Antibody variants against ycf53 from Cyanidium caldarium

The target, uncharacterized protein ycf53: MNRIRFISLILNLDSCDSNIQEYSRLAYVHDLNKLMDENFVSLLLIILKLAKNSKRLQPTYHNVYLFNLLKSYALSEIDGYVLGHFSRGFVNTLMHYKNAQYETLESLLSANNFFEANKFTQQILLELAGEQSKQRNWMYFTDVHSINHQSVSDLNHLWELYSQGNFGFSIQKRIWISVNKNWKKFWKKIGWINSNSKWLKYPGEFMWAVNAPPGHLPLFNQLRGVYVLEFIFDYYL

The starting Fv, numbered sequentially along its heavy (H:) and light (L:) chains: VH: QVQLVQSGAEVKKPGASVKVSCETSGYLFTWYGISWVRQAPGHGLEWMGWISAMFGDTNYAQKLQGRVTMTTDTSTSTAYMELRSLRSDDTAVYYCARQYYLIENDFDYWGQGTLVTVSS VL: DIQMTQSPSSVSASVGDRVTITCRASQGISSWLAWFQHKPGKAPKLLIYSASSLQSGVPSRFSGSGSGTDFTLTISSLQPEDFATYYCQQENRYPQTFGQGTRLEIK

Here is the predicted structure of the unmutated complex.
């Protein structure tokens, strides 16, 4: 990995039919860190600011990860000034999400706080489903019809981006389809039930890290039936 | 309002079986699980296992595996716990408790308890 | 199985006193611990979950702390209705296990 290719990846210029999953693997983090010095970090932050202002920059697995890495190296007034343009969060800033709660969710995800991100995701879904779901503190199956399609898409996008494509309802849907929509095979494959088909104990037997099985997060309560999650898969993704 | 109402006290001889019922009301029965917890005289609480009302899936404490069976009847919104091959140390108050899964506290509502006495 | 050990086994205290009860797990359980109150002839009542989160409807004089293997329940100013037996319970894995209990009695 050289500096020119790094710039191309962060700007999403080197993604012509490339396998994004190959660039999201943590094994490449070590090689990327060898490229970093104060001058290169400052240059990359300026490039990102200019690309944001041109409105051509889209968040990707690569540039979300790289932006968080750049933040850890940023040490100058110039860096602080440029980082201030992303104060709402990198993805929120680029995508202009309307729901202010997505700033909090992005903050939790960017800090790898998947336990709290999962809890906060449940709160967002309840609020999107309407006042009665919020008051009950759970979603009745007909309440899912009230959720705005774009809100579910935005929520899922944050989960995908901050997990290097490992988490999100879209990943769960893909796995669910891959097992011919068989719910028990799905739960086993995403790690919600163990090899003996027994439900894992919340919260301690679940994995709150990016190395969890694909589709492991966000959690969704299956003891109330499969309808709400199935509806999300079929109609909102 | 959520209620869990258990069957009455029972006296059994060693080697017999007991089946305690837990009739629920005030919520959608199939939407929660039921755990069973017991307390022997002079001892603390012991978790026995739980059952999913929706799917009938169970998870039993290893100590009780082979002697305990948990079931549900969705038509009456009732959970059952059967303990077989009773011993004197199975004398206890048996509680059912509502079980959440994934994102909420377990055991938010409990039954009143059922005393089972095992004596010769 | 994860063993939960409480101390003390019992404590005598007066109304208005501050009481601290401890719970130790035989292995690390992160923050995945609950506290229950149990009065004779009544069902147990959940007080604290996830080590420090107060259950809805529980008075603020109850608080919990700790992580890893060592946890505490604190009652800041005892009330007459607080005399009971208290149990910790780990939420880390099945089987869910309880401490042996701490009996809080009137002095």
């Amino acid at each position: 990995m050289n500096r020119i290719r790094f710039i191309s990846l962060i700007l999403n210029l080197d993604s012509c039919d490339s396998n994004i999953q190959e660039y999201s693997r943590l094994a490449y983090v070590h090689d990327l860190n060898k490229l970093m010095d104060e001058n290169f970090v400052s240059l990359l932050l300026i490039i990102l600011k200019l690309a944001k202002n041109s409105k051509r920059l889209q968040p990707t697995y690569h540039n979300v990860y790289l932006f968080n890495l750049l933040k850890s190296y940023a040490l100058s007034e110039i860096d602080g000034y440029v980082l201030g343009h992303f104060s709402r969060g990198f993805v929120n800033t680029l995508m202009h999400y309307k729901n202010a709660q997505y700033e909090t969710l992005e903050s939790l995800l960017s800090a790898n706080n998947f336990f709290e991100a999962n809890k906060f995701t449940q709160q967002i879904l309840l609020e999107l489903a309407g006042e009665q779901s919020k008051q009950r503190n759970w979603m009745y199956f007909t309440d899912v019809h009230s959720i705005n399609h774009q809100s579910v898409s935005d929520l899922n996008h944050l989960w995908e981006l901050y997990s290097q494509g490992n988490f999100g309802f879209s990943i769960q849907k893909r796995i669910w389809i891959s097992v011919n929509k068989n719910w028990k095979k799905f739960w086993k494959k995403i790690g919600w039930i163990n090899s003996n088909s027994k439900w894992l104990k919340y919260p301690g037997e679940f994995m709150w890290a990016v190395n969890a099985p694909p589709g492991h997060l966000p959690l969704f309560n299956q003891l109330r039936g499969v309808y709400v999650l199935e509806f999300i898969f079929d109609y909102y993704l | 309002q959520v209620q869990l109402v258990q069957s009455g006290a029972e006296v059994k001889k060693p080697g017999a079986s007991v089946k305690v019922s837990c009739e629920t009301s005030g919520y959608l029965f199939t939407w929660y699980g039921i755990s069973w917890v017991r307390q022997a005289p002079g001892h603390g609480l012991e978790w026995m296992g739980w059952i999913s009302a929706m799917f009938g899936d169970t998870n039993y404490a290893q100590k009780l595996q082979g002697r305990v069976t948990m079931t549900t009847d969705t038509s009456t919104s009732t959970a059952y716990m059967e303990l077989r091959s009773l011993r004197s140390d199975d004398t206890a108050v048996y509680y059912c408790a509502r079980q959440y899964y994934l994102i909420e506290n377990d055991f938010d509502y409990w039954g009143q308890g059922t005393l089972v006495t095992v004596s010769s | 199985d994860i063993q939960m050990t409480q101390s003390p086994s019992s404590v005598s205290a007066s109304v208005g006193d501050r009481v601290t009860i401890t719970c130790r797990a035989s292995q690390g359980i992160s923050s995945w611990l609950a506290w229950f109150q149990h009065k004779p002839g009544k069902a147990p009542k959940l007080l604290i979950y996830s080590a420090s989160s107060l259950q809805s409807g529980v008075p603020s004089r109850f608080s919990g702390s700790g992580s890893g293997t060592d946890f505490t329940l604190t009652i800041s100013s005892l009330q007459p209705e607080d005399f009971a037996t208290y149990y910790c319970q780990q939420e880390n894995r099945y089987p869910q296990t309880f401490g042996q209990g701490t009996r809080l009695e009137i002095k």

All structures and outcomes here come from prediction, and none from measurement.

What does H:I103V/L:Q96L do to the starting design? It ranks far lower, and neither swap is kept. H:I103 in CDR-H3 rests against target Q122, and L:Q96 in CDR-L3 against target K201. The variant has no reliable modelled placement, so its contacts cannot be read, and neither swap can be singled out.

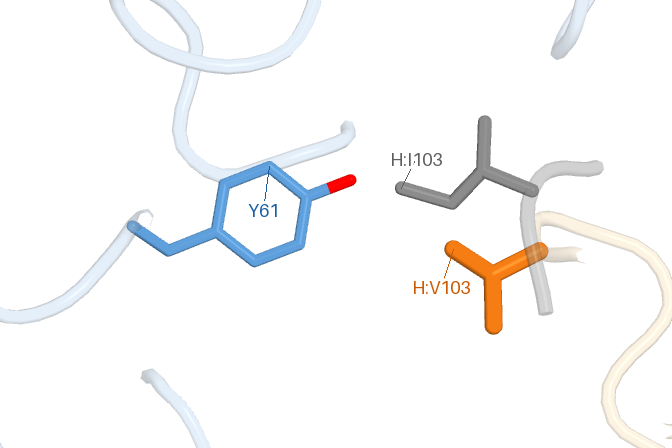
H:I103V with the old binder overlaid on the new pose, showing the old side chain in gray, the new in orange and target Y61 in blue. In every panel, a dashed line is a polar contact in that particular model; the text counts only contacts that most of the models share.

How does H:W31S/L:Q96M fare? It is predicted to be beneficial and becomes the working design. In CDR-H1, H:W31 lies against target W138, Y140 and R224, whereas serine keeps the R224 contact and adds a backbone hydrogen bond to it. L:M96 meets target K201 as glutamine does. Nearby, H:Y100 gains contact with target R224, H:Y32 loses its hydrogen bond to that arginine, and H:F55 leaves target W199. The smaller residue may let the loop settle around the arginine, though the methionine could also contribute.

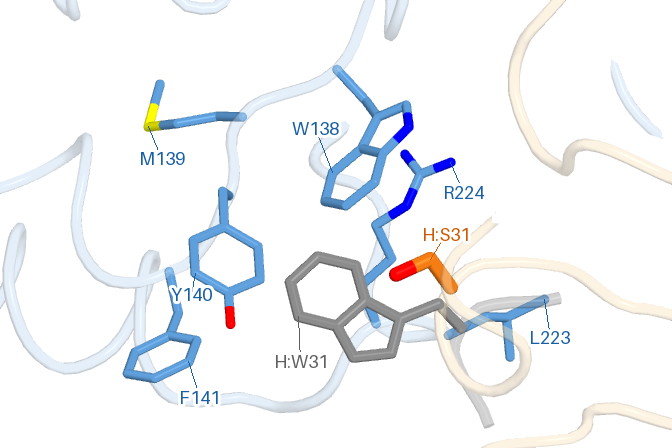
H:W31S beside target W138, Y140 and R224.

What happens with H:N59T/L:W32L? The pair is predicted to weaken binding greatly and is dropped. H:N59 in CDR-H2 only grazes target K198 and W199, while L:W32 in CDR-L1 covers target F115 and P203. No dependable complex emerges. Losing the broad indole ring from that nonpolar patch is a plausible cause, but this round does not isolate it.

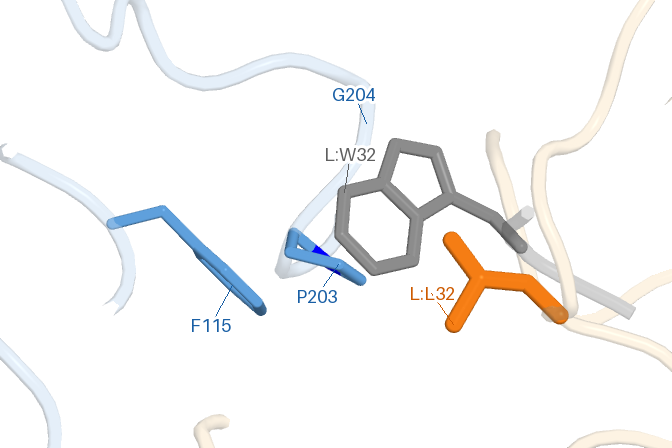
L:W32L beside target F115, P203 and G204.

Where does H:S31W/H:N59E rank? Far lower than the working design, which stays. The swaps return bulk to the position that hydrogen-bonds to target R224 and put a negative charge near target K198 and W199. The resulting placement is too uncertain to interpret. Since the starting design accommodates H:W31, tryptophan alone may not explain the drop.

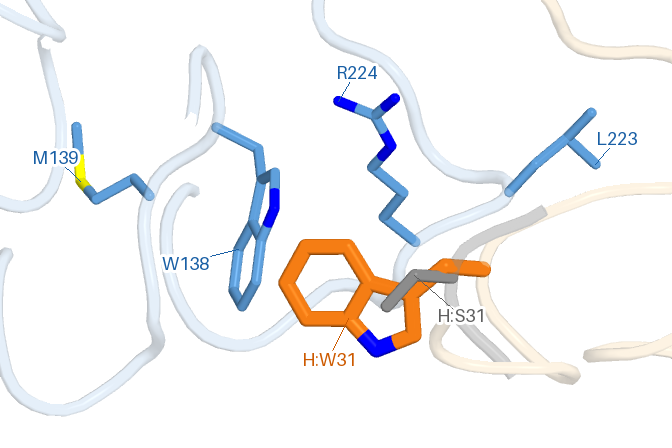
H:S31W beside target W138, M139, L223 and R224.

What about L:R93Q alone? It is predicted to be strongly deleterious, so arginine stays. This CDR-L3 residue lies against target E205, and with glutamine the antibody finds no convincing position. Positive charge beside the glutamate may matter, although no salt bridge is modelled.

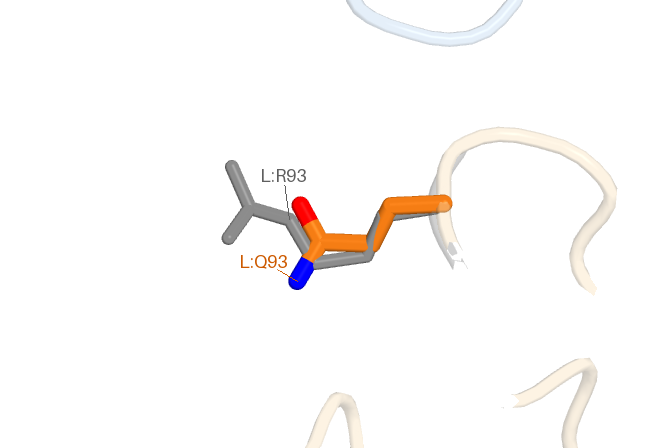
L:R93Q, with the old binder overlaid on the new pose.

What comes of H:Y100D/L:E91Y? It ranks far higher, and both swaps are carried forward. H:Y100 in CDR-H3 leans on target R224 and hydrogen-bonds to it and to the backbone of target N137. Aspartate instead forms a salt bridge with the arginine. In CDR-L3, L:E91 only skims target K201 through G204, while tyrosine settles against target P203. Charge pairing and an aromatic face against proline both plausibly help, but their shares cannot be separated.

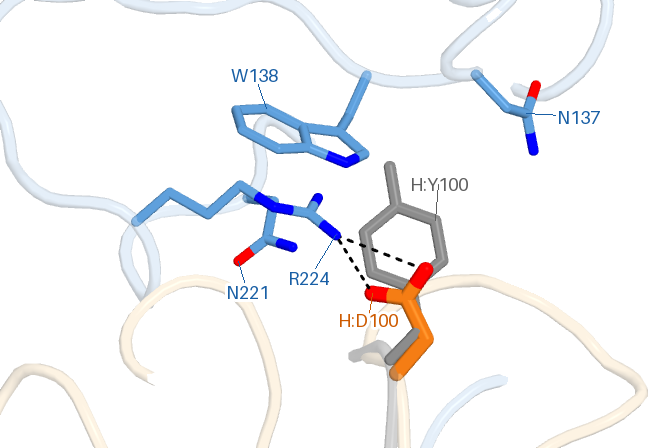
H:Y100D beside target N137, W138, N221 and R224.

How does CDR-H2 respond to H:T58Q? Predicted binding is much weaker, and threonine is retained. H:T58 makes a backbone hydrogen bond with target K198, whereas the variant cannot be placed reliably. Glutamine has the same backbone atoms, so the contact does not explain the loss. Threonine's branched side chain may help hold the local shape.

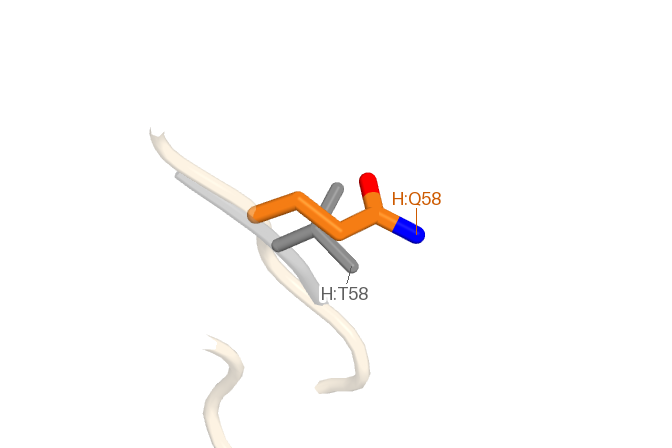
H:T58Q, with the old binder overlaid on the new pose.

What is the effect of H:I103Q? The variant ranks far lower and is set aside. In the working design, H:I103 only brushes target Y202, and glutamine yields no trustworthy complex. So slight a contact explains little, though a longer, polar side chain might disturb CDR-H3.

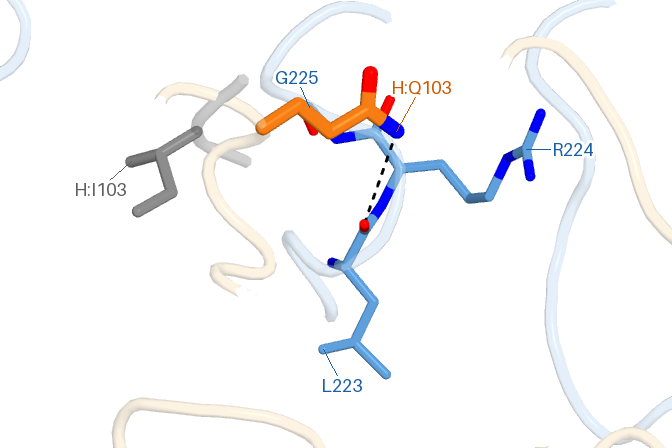
H:I103Q with target L223, R224 and G225, the old binder overlaid on the new pose.

How does H:Y32L/H:I103A compare? It is predicted to weaken binding and is not kept. H:Y32 in CDR-H1 grazes target W138 and R224, while leucine reaches only the arginine. H:A103 remains marginal to target Y202. Elsewhere, H:S31 loses contact with target W138, H:D57 its packing against target W199, and H:Y101 its hydrogen bond to the target L200 backbone. New contacts from H:F55, H:L102 and L:W32 apparently do not compensate, suggesting that peripheral side chains help position their neighbours.

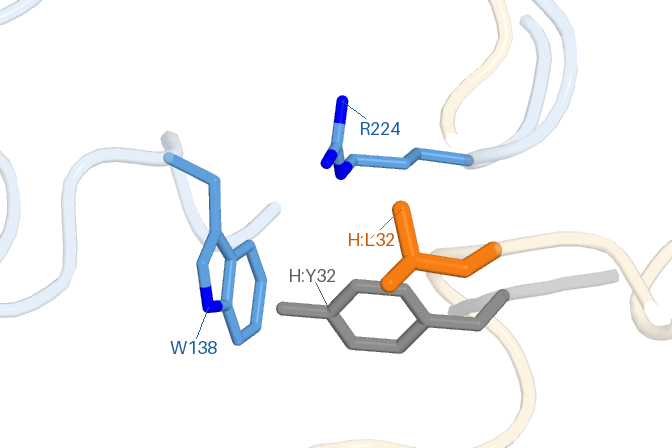
H:Y32L beside target W138 and R224.

What does exchanging aromatic rings with L:W32Y do? It is predicted to be highly deleterious, and tryptophan remains. The indole covers target F115 and P203, while the tyrosine variant has no well-defined placement. Aromatic character alone seems insufficient, and a need for tryptophan's size and shape would also fit the earlier leucine result.

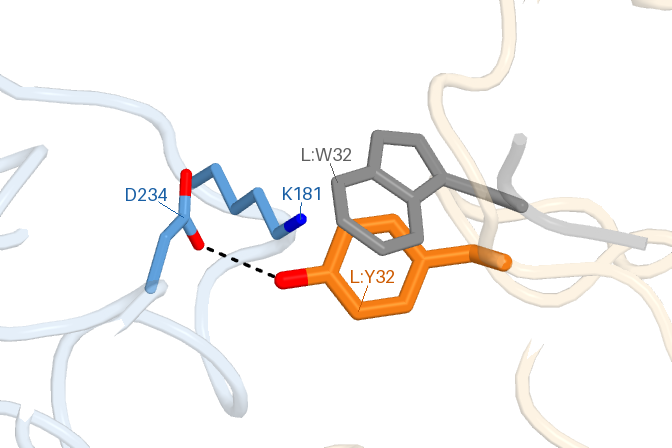
L:W32Y with target K181 and D234, the old binder overlaid on the new pose.

And L:Y91L? It ranks far lower, leaving the working design unchanged. Tyrosine rests on target P203, but leucine gives no credible complex. With glutamate making only marginal contact here, the proline appears to favor a flat ring over a side chain that is merely hydrophobic.

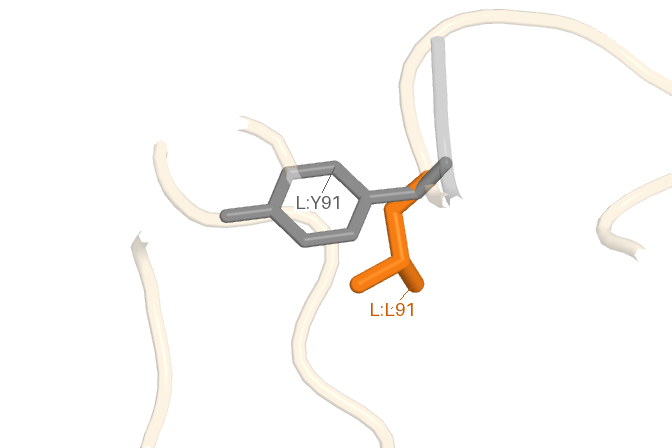
L:Y91L, with the old binder overlaid on the new pose.

What follows from H:Y101W/H:I103V? The pair is predicted to strengthen binding and joins the working design. H:Y101 in CDR-H3 contacts target W199, N221 and L223 and hydrogen-bonds to the target L200 backbone. Tryptophan preserves all of this and also reaches target W192, F206 and Q222. H:V103, like isoleucine, hardly meets target Y202, and H:D57 loses its packing against target W199. Better filling of an aromatic pocket is the likely explanation, although the swaps are not tested separately here.

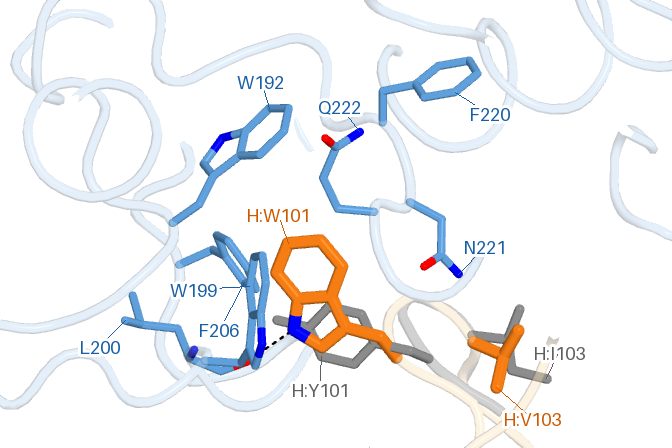
H:Y101W/H:I103V among target W192, W199, L200, F206, N221 and Q222.

Where does H:W101Y/H:L102M land? It ranks far lower and is discarded, with no reliable structure to inspect. It shrinks the ring in the aromatic pocket and replaces H:L102, which nestles among target Y202, F206, L219, F220 and N221. Earlier designs accommodate H:Y101, so suspicion falls on the flexible methionine replacing branched leucine, or on the combination.

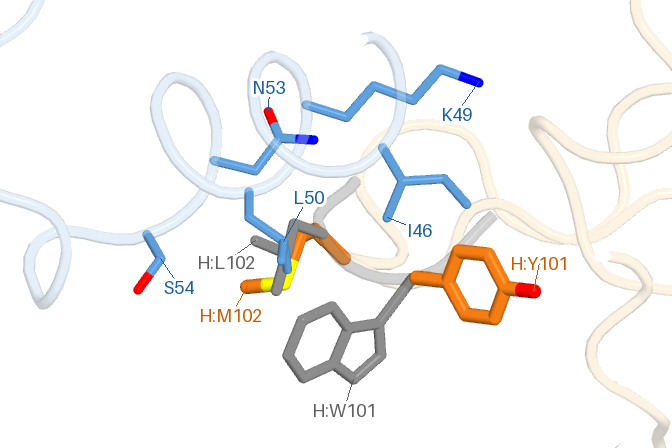
H:W101Y/H:L102M with target I46, K49, L50, N53 and S54, the old binder overlaid on the new pose.

How does H:S52Y/L:Y94N turn out? It is predicted to be roughly neutral, and the working design stands. In CDR-H2, tyrosine lies against target L223, which serine scarcely reaches. In CDR-L3, asparagine preserves both the contact with target K201 and the backbone hydrogen bond to target E205. H:D57, H:W101 and L:N92 gain contacts while H:W50, H:M54 and H:F55 lose some, so the changes may cancel.

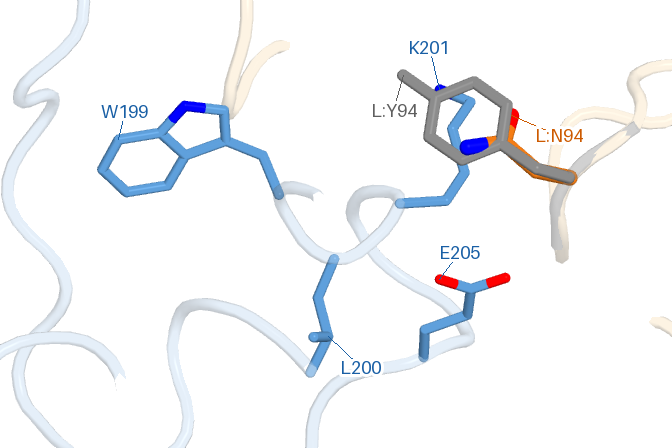
L:Y94N beside target W199, L200, K201 and E205.

Which design ranks highest overall? It carries H:W31S/H:Y100D/H:Y101W/H:I103V/L:E91Y/L:Q96M, ranks far higher than the start and has a confidently predicted interface.

Its sequence: VH: QVQLVQSGAEVKKPGASVKVSCETSGYLFTSYGISWVRQAPGHGLEWMGWISAMFGDTNYAQKLQGRVTMTTDTSTSTAYMELRSLRSDDTAVYYCARQDWLVENDFDYWGQGTLVTVSS VL: DIQMTQSPSSVSASVGDRVTITCRASQGISSWLAWFQHKPGKAPKLLIYSASSLQSGVPSRFSGSGSGTDFTLTISSLQPEDFATYYCQQYNRYPMTFGQGTRLEIK

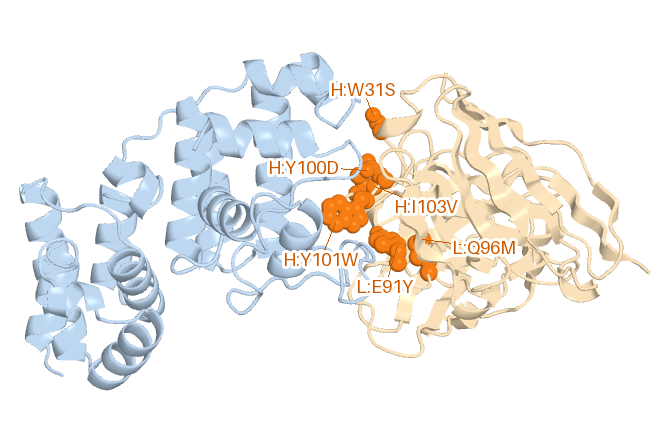
The whole complex, with the target pale blue, the binder pale orange and side chains that differ from the start as orange spheres.

What does this target want from a binder? The predictions favor a hydrophobic centre in CDR-H3, with a large aromatic at H:101 against target W192, W199 and F206, and leucine at H:102 against target Y202, L219 and F220. Alongside it, they favor tryptophan at L:32 over target F115 and P203, and tyrosine at L:91 on the same proline.

Around that centre, the favored design matches charges: H:D100 with target R224, H:E104 with target K119, H:D106 with target K201, and L:R93 near target E205. It keeps H:31 small and has backbone hydrogen bonds at H:S31, H:T58, L:N92 and L:Y94. The preferences at H:31, H:100, H:101 and H:102 rest on paired swaps and are less certain.

The predictions argue against a smaller side chain at L:32, leucine at L:91, and glutamine at L:93, H:58 or H:103. At H:103 they lean toward isoleucine or valine, even though that position makes little contact with the target.